# Reading side chains in a minibinder interface

The target is an NAD(P)H-binding protein from Peribacillus.

Target sequence: MDKNGAIKLVDAAKKNGIERFVMLSSFGSDNPEQAQEGMRHYLEAKHDADEYLKASELTYTIVRPVTLTNEQAIGKIFADEKVDHTNKSIPRTDVAAVLAQSVIEEKTFNKTFKIFSGTLRIKEALNNI

Starting minibinder sequence: RRPRYLVDLGDWTIPIRPDLDAREFAALLERLAAAILEGRSVRPGTIDFTTEDGTRVRVDIAR

Backbone model:
Amino acid sequence: MDKNGAIKLVDAAKKNGIERFVMLSSFGSDNPEQAQEGMRHYLEAKHDADEYLKASELTYTIVRPVTLTNEQAIGKIFADEKVDHTNKSIPRTDVAAVLAQSVIEEKTFNKTFKIFSGTLRIKEALNNI
Amino acid sequence: RRPRYLVDLGDWTIPIRPDLDAREFAALLERLAAAILEGRSVRPGTIDFTTEDGTRVRVDIAR
């Protein structure tokens, strides 16, 4: 992932009148220095993109999922700003539902949070962050 | 009318015009984002879809 591409996208969004910016990031992007071998540069790019978006004037949401799977969506997640570690995963279709709901969910405005499969319906989980 | 919302999936972006009912919009965006994240065929450009209530929606997608 190229951090310059994300910075250019944020700048272009501002120039083109985008008001709301929902970004898919990664679970480890808050601590890329703790990444396993081979992942550090990826997570550093995600981290830099996250920080650039947070510093912008856009109303942002940054979603940090754990490992993605192609399993069937269950429609239930866990969402929190602080999660130190987990060995859980999340179906890609559930991530898509979180991103979609976040566009209009005021509780996610200007929030950065981690997600994985859990026990709350997506809207309910997003309202608790 | 110009897009006001953007969803960034990394390699793909979905700029969105906010003319739709919020629930219908969220459902359509979920289907599109799921297709992209699962690696199904999506081409850069404008994609049209029809909502369950028959409304045509145009979404611009870029890589």
């Amino acid at each position: 992932m190229d951090k310059n591409g994300a910075i250019k996208l944020v700048d272009a969004a501002k120039k083109n009148g985008i008001e709301r910016f929902v970004m898919l990031s990664s679970f480890g992007s808050d601590n890329p220095e703790q990444a396993q071998e081979g992942m550090r540069h990826y997570l550093e790019a995600k981290h830099d993109a996250d920080e650039y978006l947070k510093a912008s004037e856009l109303t942002y949401t940054i979603v940090r999922p754990v490992t993605l799977t192609n399993e069937q969506a269950i429609g239930k997640i866990f969402a929190d700003e602080k999660v130190d570690h987990t060995n859980k995963s999340i179906p890609r279709t559930d991530v898509a539902a979180v991103l979609a709901q976040s566009v209009i969910e005021e509780k996610t405005f200007n929030k950065t949070f981690k997600i994985f499969s859990g026990t709350l319906r997506i809207k309910e989980a997003l309202n608790n962050i | 009318r110009r897009p006001r919302y953007l969803v960034d999936l990394g390699d793909w972006t979905i700029p969105i015009r906010p003319d739709l009912d919020a629930r219908e919009f969220a459902a359509l965006l979920e289907r599109l984002a799921a297709a992209i994240l699962e690696g199904r065929s999506v081409r850069p450009g404008t994609i049209d879809f029809t909502t369950e209530d028959g409304t045509r929606v145009r979404v611009d997608i870029a890589r």

All structures and changes in binding described here come from prediction, not measurement.

## The binder's first helix and first strand

Q: What does L29Y, in the binder's first helix, do to the starting design?

A: It is predicted to be severely damaging. The leucine rests against A100 in a target helix, whereas the tyrosine mutant cannot be placed reliably on the target. A plausible reading is that two closely fitted helices leave little room for a rigid ring.

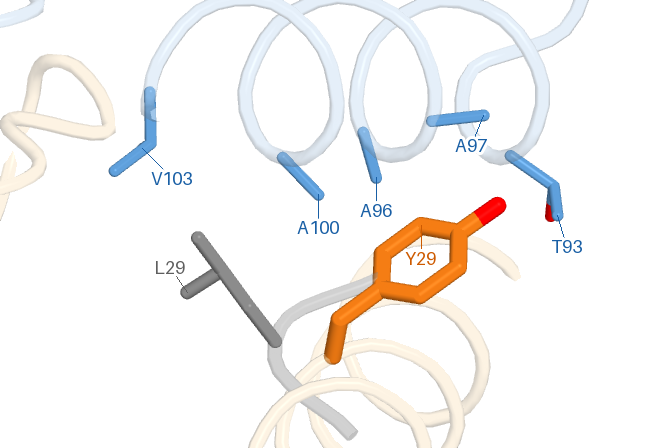
L29Y near target A96, A97, A100 and V103, with the old side chain gray, the new one orange and target residues blue. Only one of the repeated predictions is pictured each time, with dashes for its possible hydrogen bonds; the text goes by what most predictions agree on, which may be fewer bonds.

Q: How does L37F, farther along that helix, fare?

A: This substitution is predicted to be damaging. Binder L37 lies against target R92, V95 and A96, and its backbone hydrogen-bonds to R92. With phenylalanine, the binding arrangement becomes uncertain. Both side chains are hydrophobic, so size or shape probably matters here.

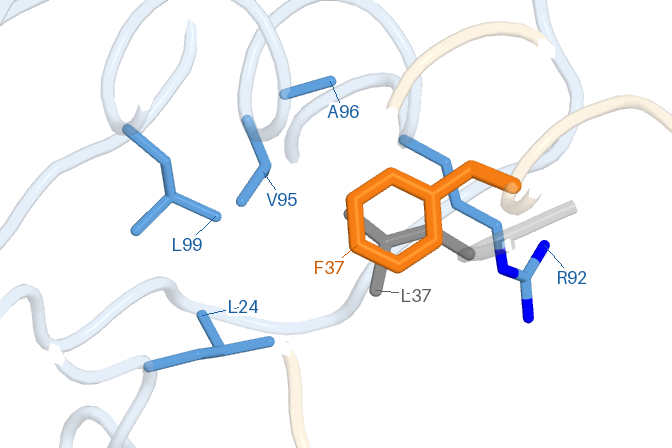
L37F beside target R92, V95, A96 and L99.

Q: What about L9R, in the binder's first strand?

A: The mutant is predicted to be highly damaging to binding. Binder L9 only grazes target L24 and L99, yet with arginine no dependable complex emerges. Even a lightly engaged position may resist a charge when its neighbors are nonpolar.

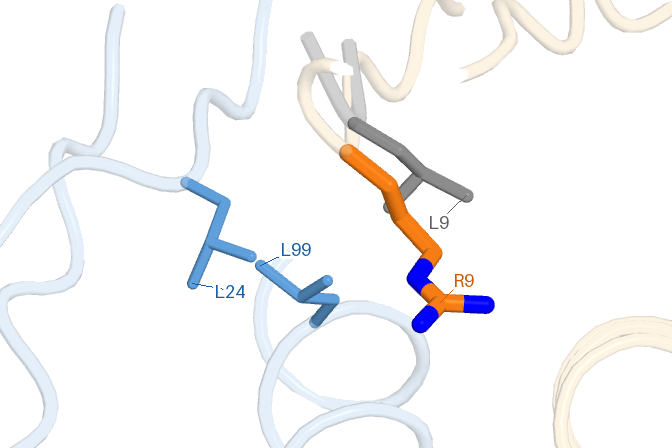
Binder L9R beside target L24 and L99.

Q: What follows from L6M, on the same strand?

A: Methionine is predicted to be damaging. Binder L6 nestles against target L9, I18 and F21 while its backbone pairs with target R20 and V22. The mutant's placement is unclear. Branched leucine may fit this hydrophobic patch better than a more flexible chain does.

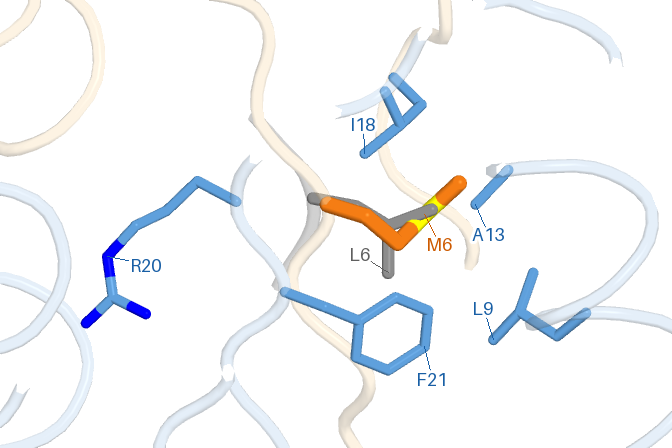
L6M among target L9, A13, I18 and F21.

Q: Back on the helix, what is the effect of L37N?

A: It is predicted to be strongly damaging, more so than L37F. No trustworthy arrangement replaces the leucine's contacts with target R92, V95 and A96. Together, the two mutants suggest that this site prefers leucine's shape and depends even more on a nonpolar side chain.

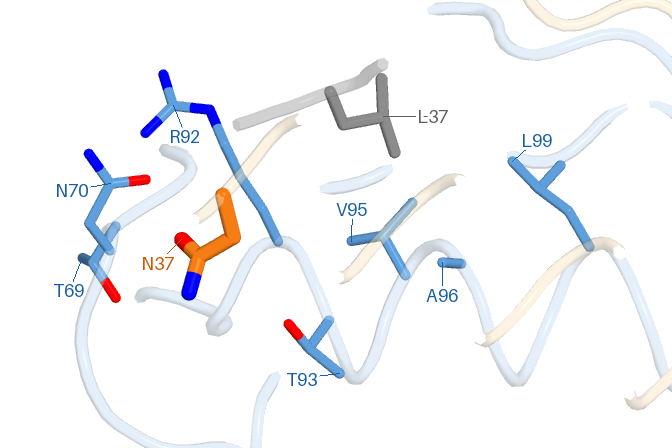
L37N, overlaid on the earlier design's pose, near target R92, V95 and A96.

Q: What happens when P3T in the opening loop, L6Q and V7F in the first strand, and A33Y in the helix come together?

A: The combination is predicted to be severely damaging, so the starting design remains the running best. Originally, binder P3 and V7 touch the target lightly, L6 occupies its hydrophobic patch, and A33 meets target A96. The mutant has no reliable bound position. Glutamine's polarity or crowding by either new ring could be responsible, but their effects cannot be separated.

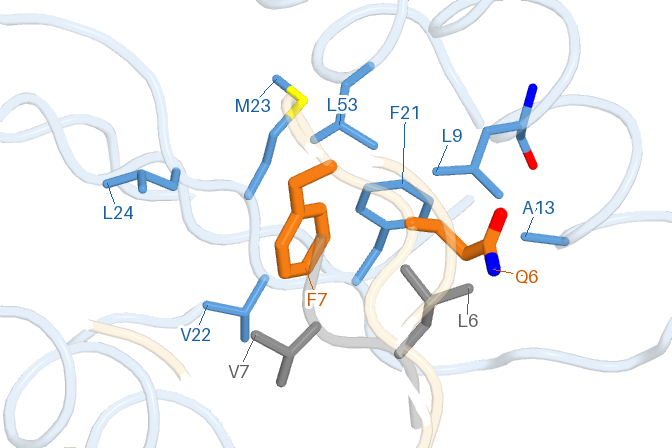
L6Q and V7F, overlaid on the earlier design's pose, near target L9, F21, V22 and M23.

## The paired strands and their surroundings

Q: What does D8A do in the binder's first strand?

A: It is predicted to be advantageous and becomes the running best. The aspartate lies against target L9, F21 and M23. Alanine keeps the F21 contact and the backbone hydrogen bonds to target V22 and L24. The gain probably comes from removing a charge from greasy surroundings, where it gives up water with little in return.

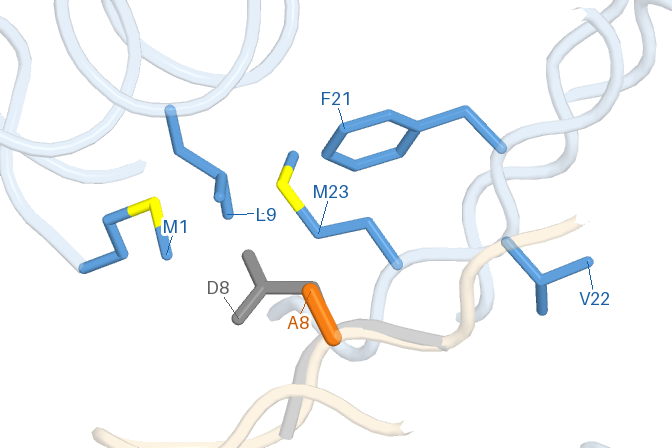
D8A beside target L9, F21, V22 and M23.

Q: With A8 in place, how does the loop substitution P3F compare?

A: It is predicted to be tolerated, with essentially no change, and is not kept. Proline skims target N16, G17 and I18. Phenylalanine leans on I18 and forms a backbone hydrogen bond with it, but these added contacts bring no evident benefit.

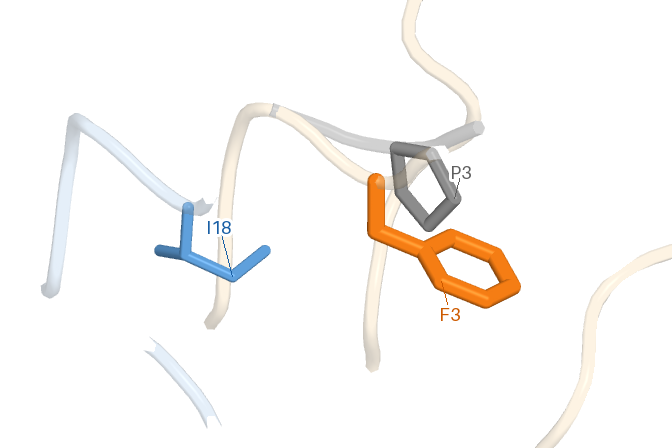
P3F next to target I18.

Q: What comes of reversing a charge on the helix with E30R?

A: The reversal is predicted to be neutral, and the running best keeps E30. Glutamate contacts target A96 and A97, while arginine contacts only A97. Neither alanine offers a charged partner, which may explain the indifference.

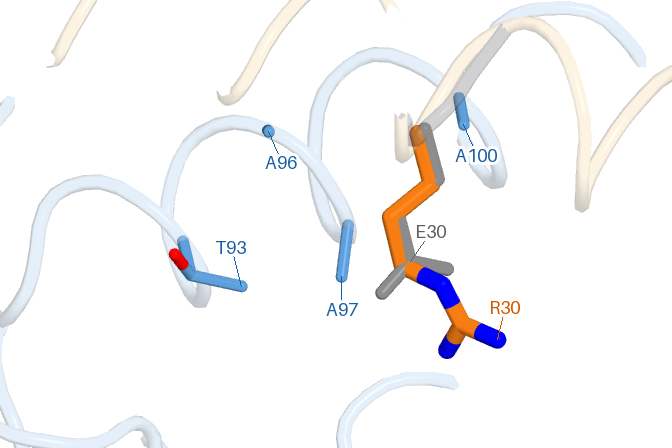
E30R near target T93, A96, A97 and A100.

Q: How do V7M and A8E in the strand work with L29M and E30M in the helix?

A: Together they are predicted to be very damaging. In the running best, binder V7 brushes target V22, L99 and V103, A8 meets target F21, and L29 and E30 rest on the target helix. The mutant's contacts are uncertain. Returning a charge to position 8 is a reasonable suspect given D8A, although the methionines may also contribute.

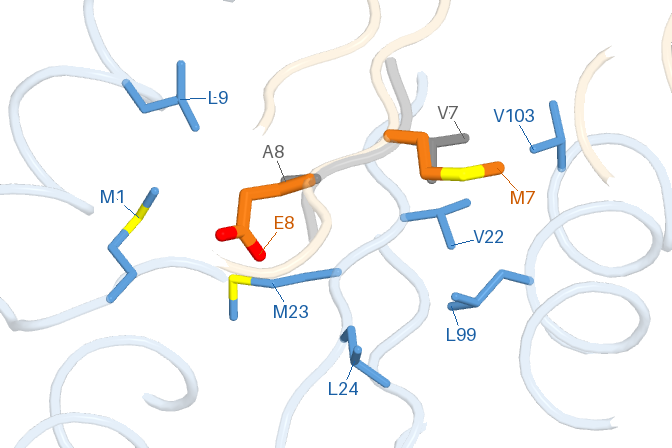
A8E and V7M near target L9, V22, M23, L24 and L99.

## Where helix meets helix

Q: What about Y5H and I16F, in the first and second strands, with E30M and L37Y in the helix?

A: This set is predicted to be severely damaging. Beforehand, binder Y5 lies against target R20 and V103, I16 just reaches V103, and E30 and L37 meet the target helix. Afterward, the model cannot settle on a complex. A ring at position 37 recalls L37F, but no single substitution can be blamed.

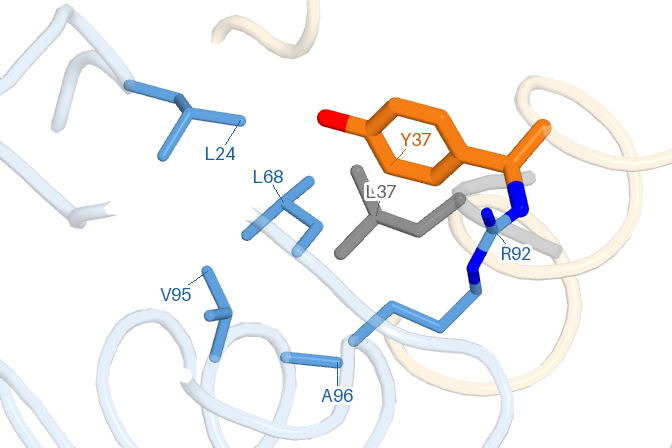
L37Y among target L24, L68, R92, V95 and A96.

Q: How does the helix respond to L29K?

A: Lysine is predicted to be damaging. It still touches target A100, but the binder shifts. Binder F25 and L28 now reach A100 and L32 reaches target A96, while E30 loses target A96 and A97 and A33 loses A96. The rearrangement may be the cost of accommodating a charge. As with L29Y, leucine appears to suit this close, nonpolar spot better.

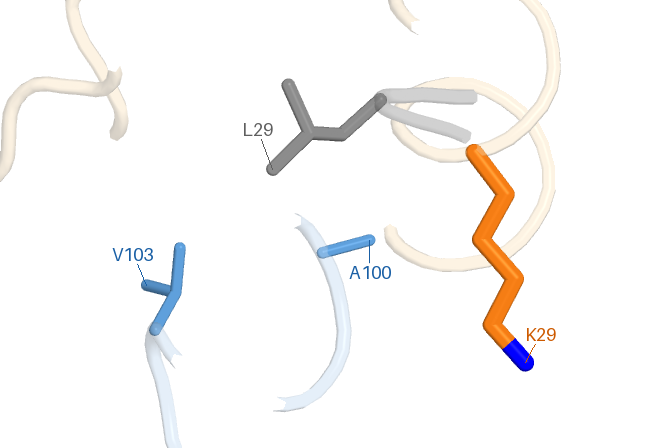
L29K beside target A100 and V103.

Q: One helical turn earlier, what does A26V do?

A: It is predicted to be advantageous and joins D8A in the running best. Alanine scarcely reaches target A100, whereas valine sits against both A100 and I104. Binder L29 also gains contact with target V103. The small branched side chain seems to fill a hydrophobic gap between the helices.

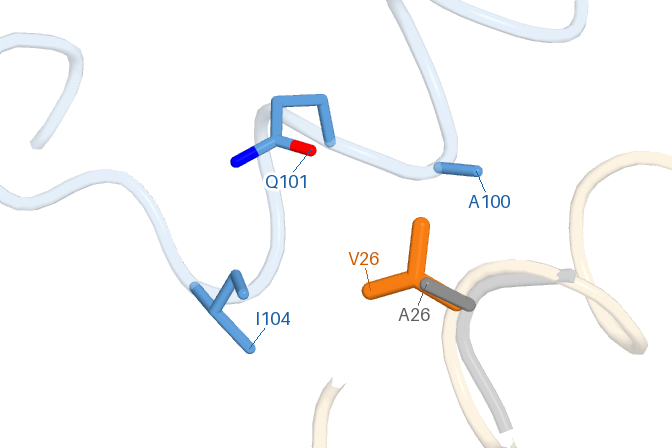
A26V beside target A100, Q101 and I104.

## Behind the contact surface

Q: What is the effect of P15A, in the binder's second strand?

A: The substitution is predicted to be strongly advantageous and is carried forward. Neither residue makes a lasting contact with the target, so contacts do not explain the gain. Proline restricts the backbone and lacks an amide hydrogen, so alanine might let the binder's own sheet form more regularly.

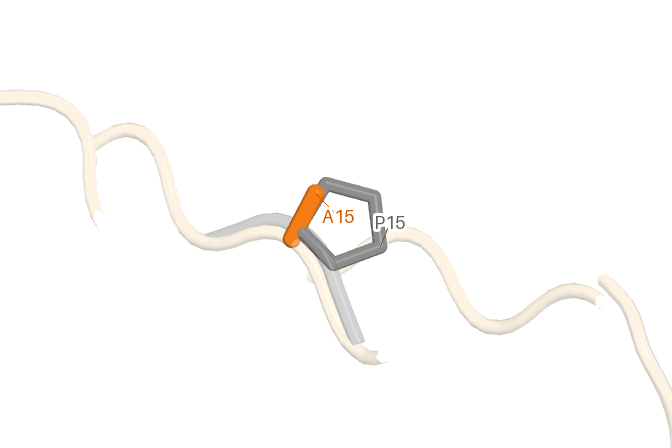
P15A, with no target residue close enough to be drawn.

Q: How do the loop substitutions D19S and D53S fare alongside E24A and L28A in the helix?

A: As a group they are predicted to be advantageous, and all enter the running best. None of these positions steadily touches the target. Elsewhere, binder R2 gains a hydrogen bond to the backbone of target N16, R4 meets target E19, and A22 meets target I104, while L29 loses target V103. The benefit is presumably indirect, perhaps through reduced negative charge or a subtly adjusted fold.

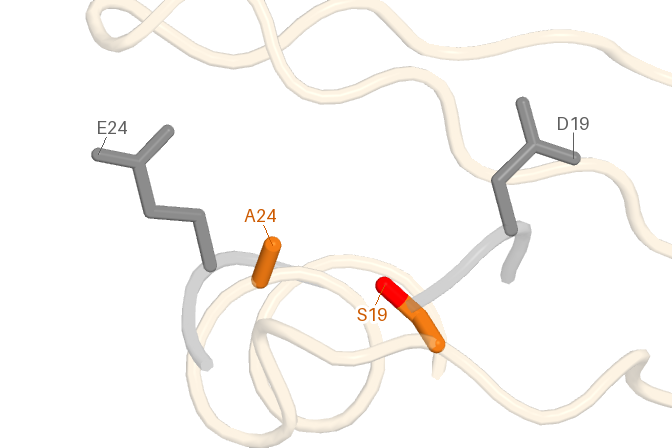
D19S and E24A, with the old binder overlaid on the new pose and no target residue near enough to be drawn.

## The center and rim of the interface

Q: What does adding one carbon to the first strand with V7I do?

A: Isoleucine is predicted to be tolerated, with no clear gain, so V7 stays. Valine makes glancing contact with target V22, L99 and V103, and isoleucine settles more firmly against L99 and V103. There appears to be room, but filling it need not improve a design.

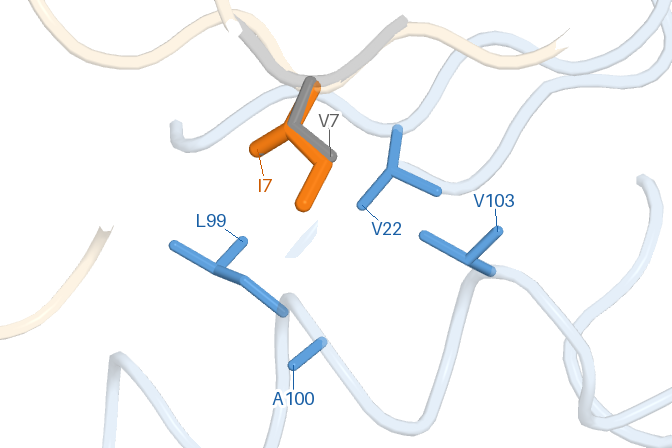
V7I near target V22, L99, A100 and V103.

Q: What results from R1Q at the binder's tip with R23E, F25L and E38R in the helix?

A: This combination is predicted to be advantageous and becomes the running best. Binder R38 keeps the glutamate's contact with target R92 and adds a hydrogen bond to the backbone of target N70, a role suited to a long hydrogen-bond donor. L25 touches target V103 and I104 more lightly than F25 does, and positions 1 and 23 make no steady contact.

Meanwhile, binder V7, V26 and L29 gain contacts with target L99, Q101 and V103, respectively, and A22 loses target I104. Both the new bond and the repacking may help, but neither is tested alone.

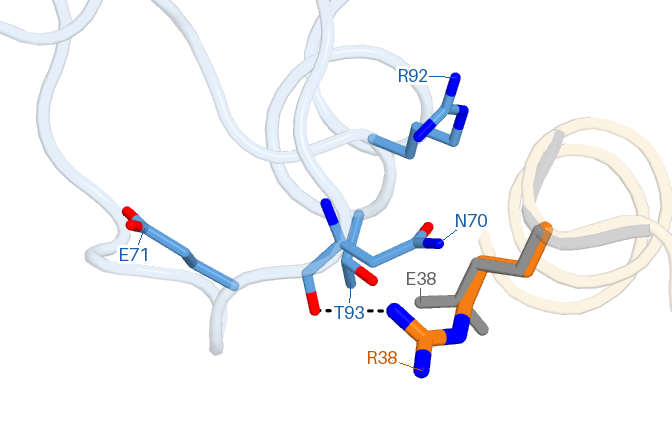
E38R near target N70, E71, R92 and T93.

Q: How do Y5E and L6W in the strand combine with V26L and A33V in the helix?

A: They are predicted to be damaging and are not kept. Each position retains its target partners, and W6 also reaches target L9, A12 and A13. Binder I16, E30 and A34 gain contacts too, but R2, R4 and V7 no longer rest against target N16, E19 and L99, respectively. Larger side chains may disturb the strand's fit, although the contacts identify no single cause.

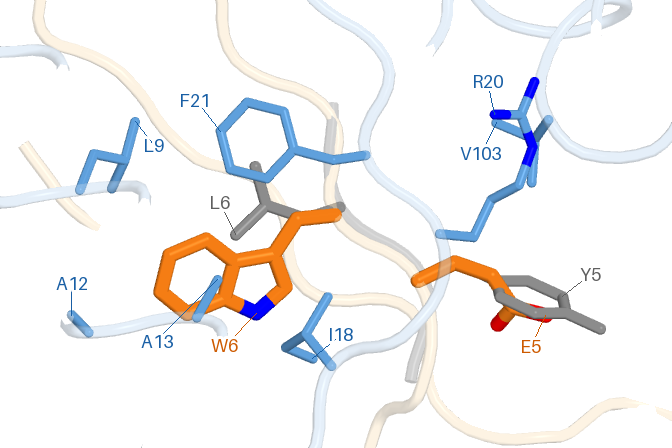
L6W and Y5E near target L9, A12, A13, I18, R20, F21 and V103.

## The interface as a whole

The overall best design carries R1Q, D8A, P15A, D19S, R23E, E24A, F25L, A26V, L28A, E38R and D53S. Together these are predicted to be strongly advantageous over the start, and the interface is modelled with confidence.

Its sequence: QRPRYLVALGDWTIAIRPSLDAEALVAALERLAAAILRGRSVRPGTIDFTTESGTRVRVDIAR

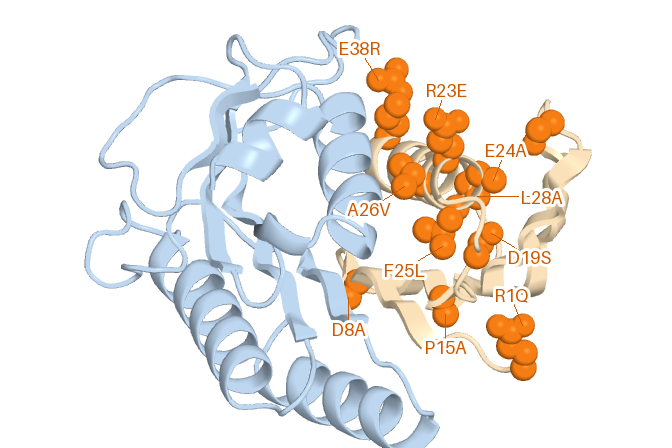
The whole final complex, with the target pale blue, the binder pale orange and side chains that differ from the start as orange spheres.

The predictions favor a binder strand whose backbone, at positions 4, 6 and 8, pairs with target E19, R20, V22 and L24. Along it, they favor leucine at 6, a small uncharged residue at 8 and a nonpolar one at 9. Binder R4 adds a salt bridge to target E19, and Y5 rests against target R20 and V103, though neither is varied alone.

On the binder helix, they favor aliphatic side chains: valine at 26 and leucine at 29 around target A100, and leucine at 37 against target R92, V95 and A96. Position 30 accepts either charge. Alanine at 33 and arginine at 38 fit, on evidence from combined substitutions only. Away from the target, alanine is much preferred to proline at 15.

The predictions argue against charges at binder positions 8, 9 and 29, aromatic rings at 29 and 37, methionine at 6 and a small polar residue at 37. Matching the shape and polarity of each site appears to matter more than simply adding contacts.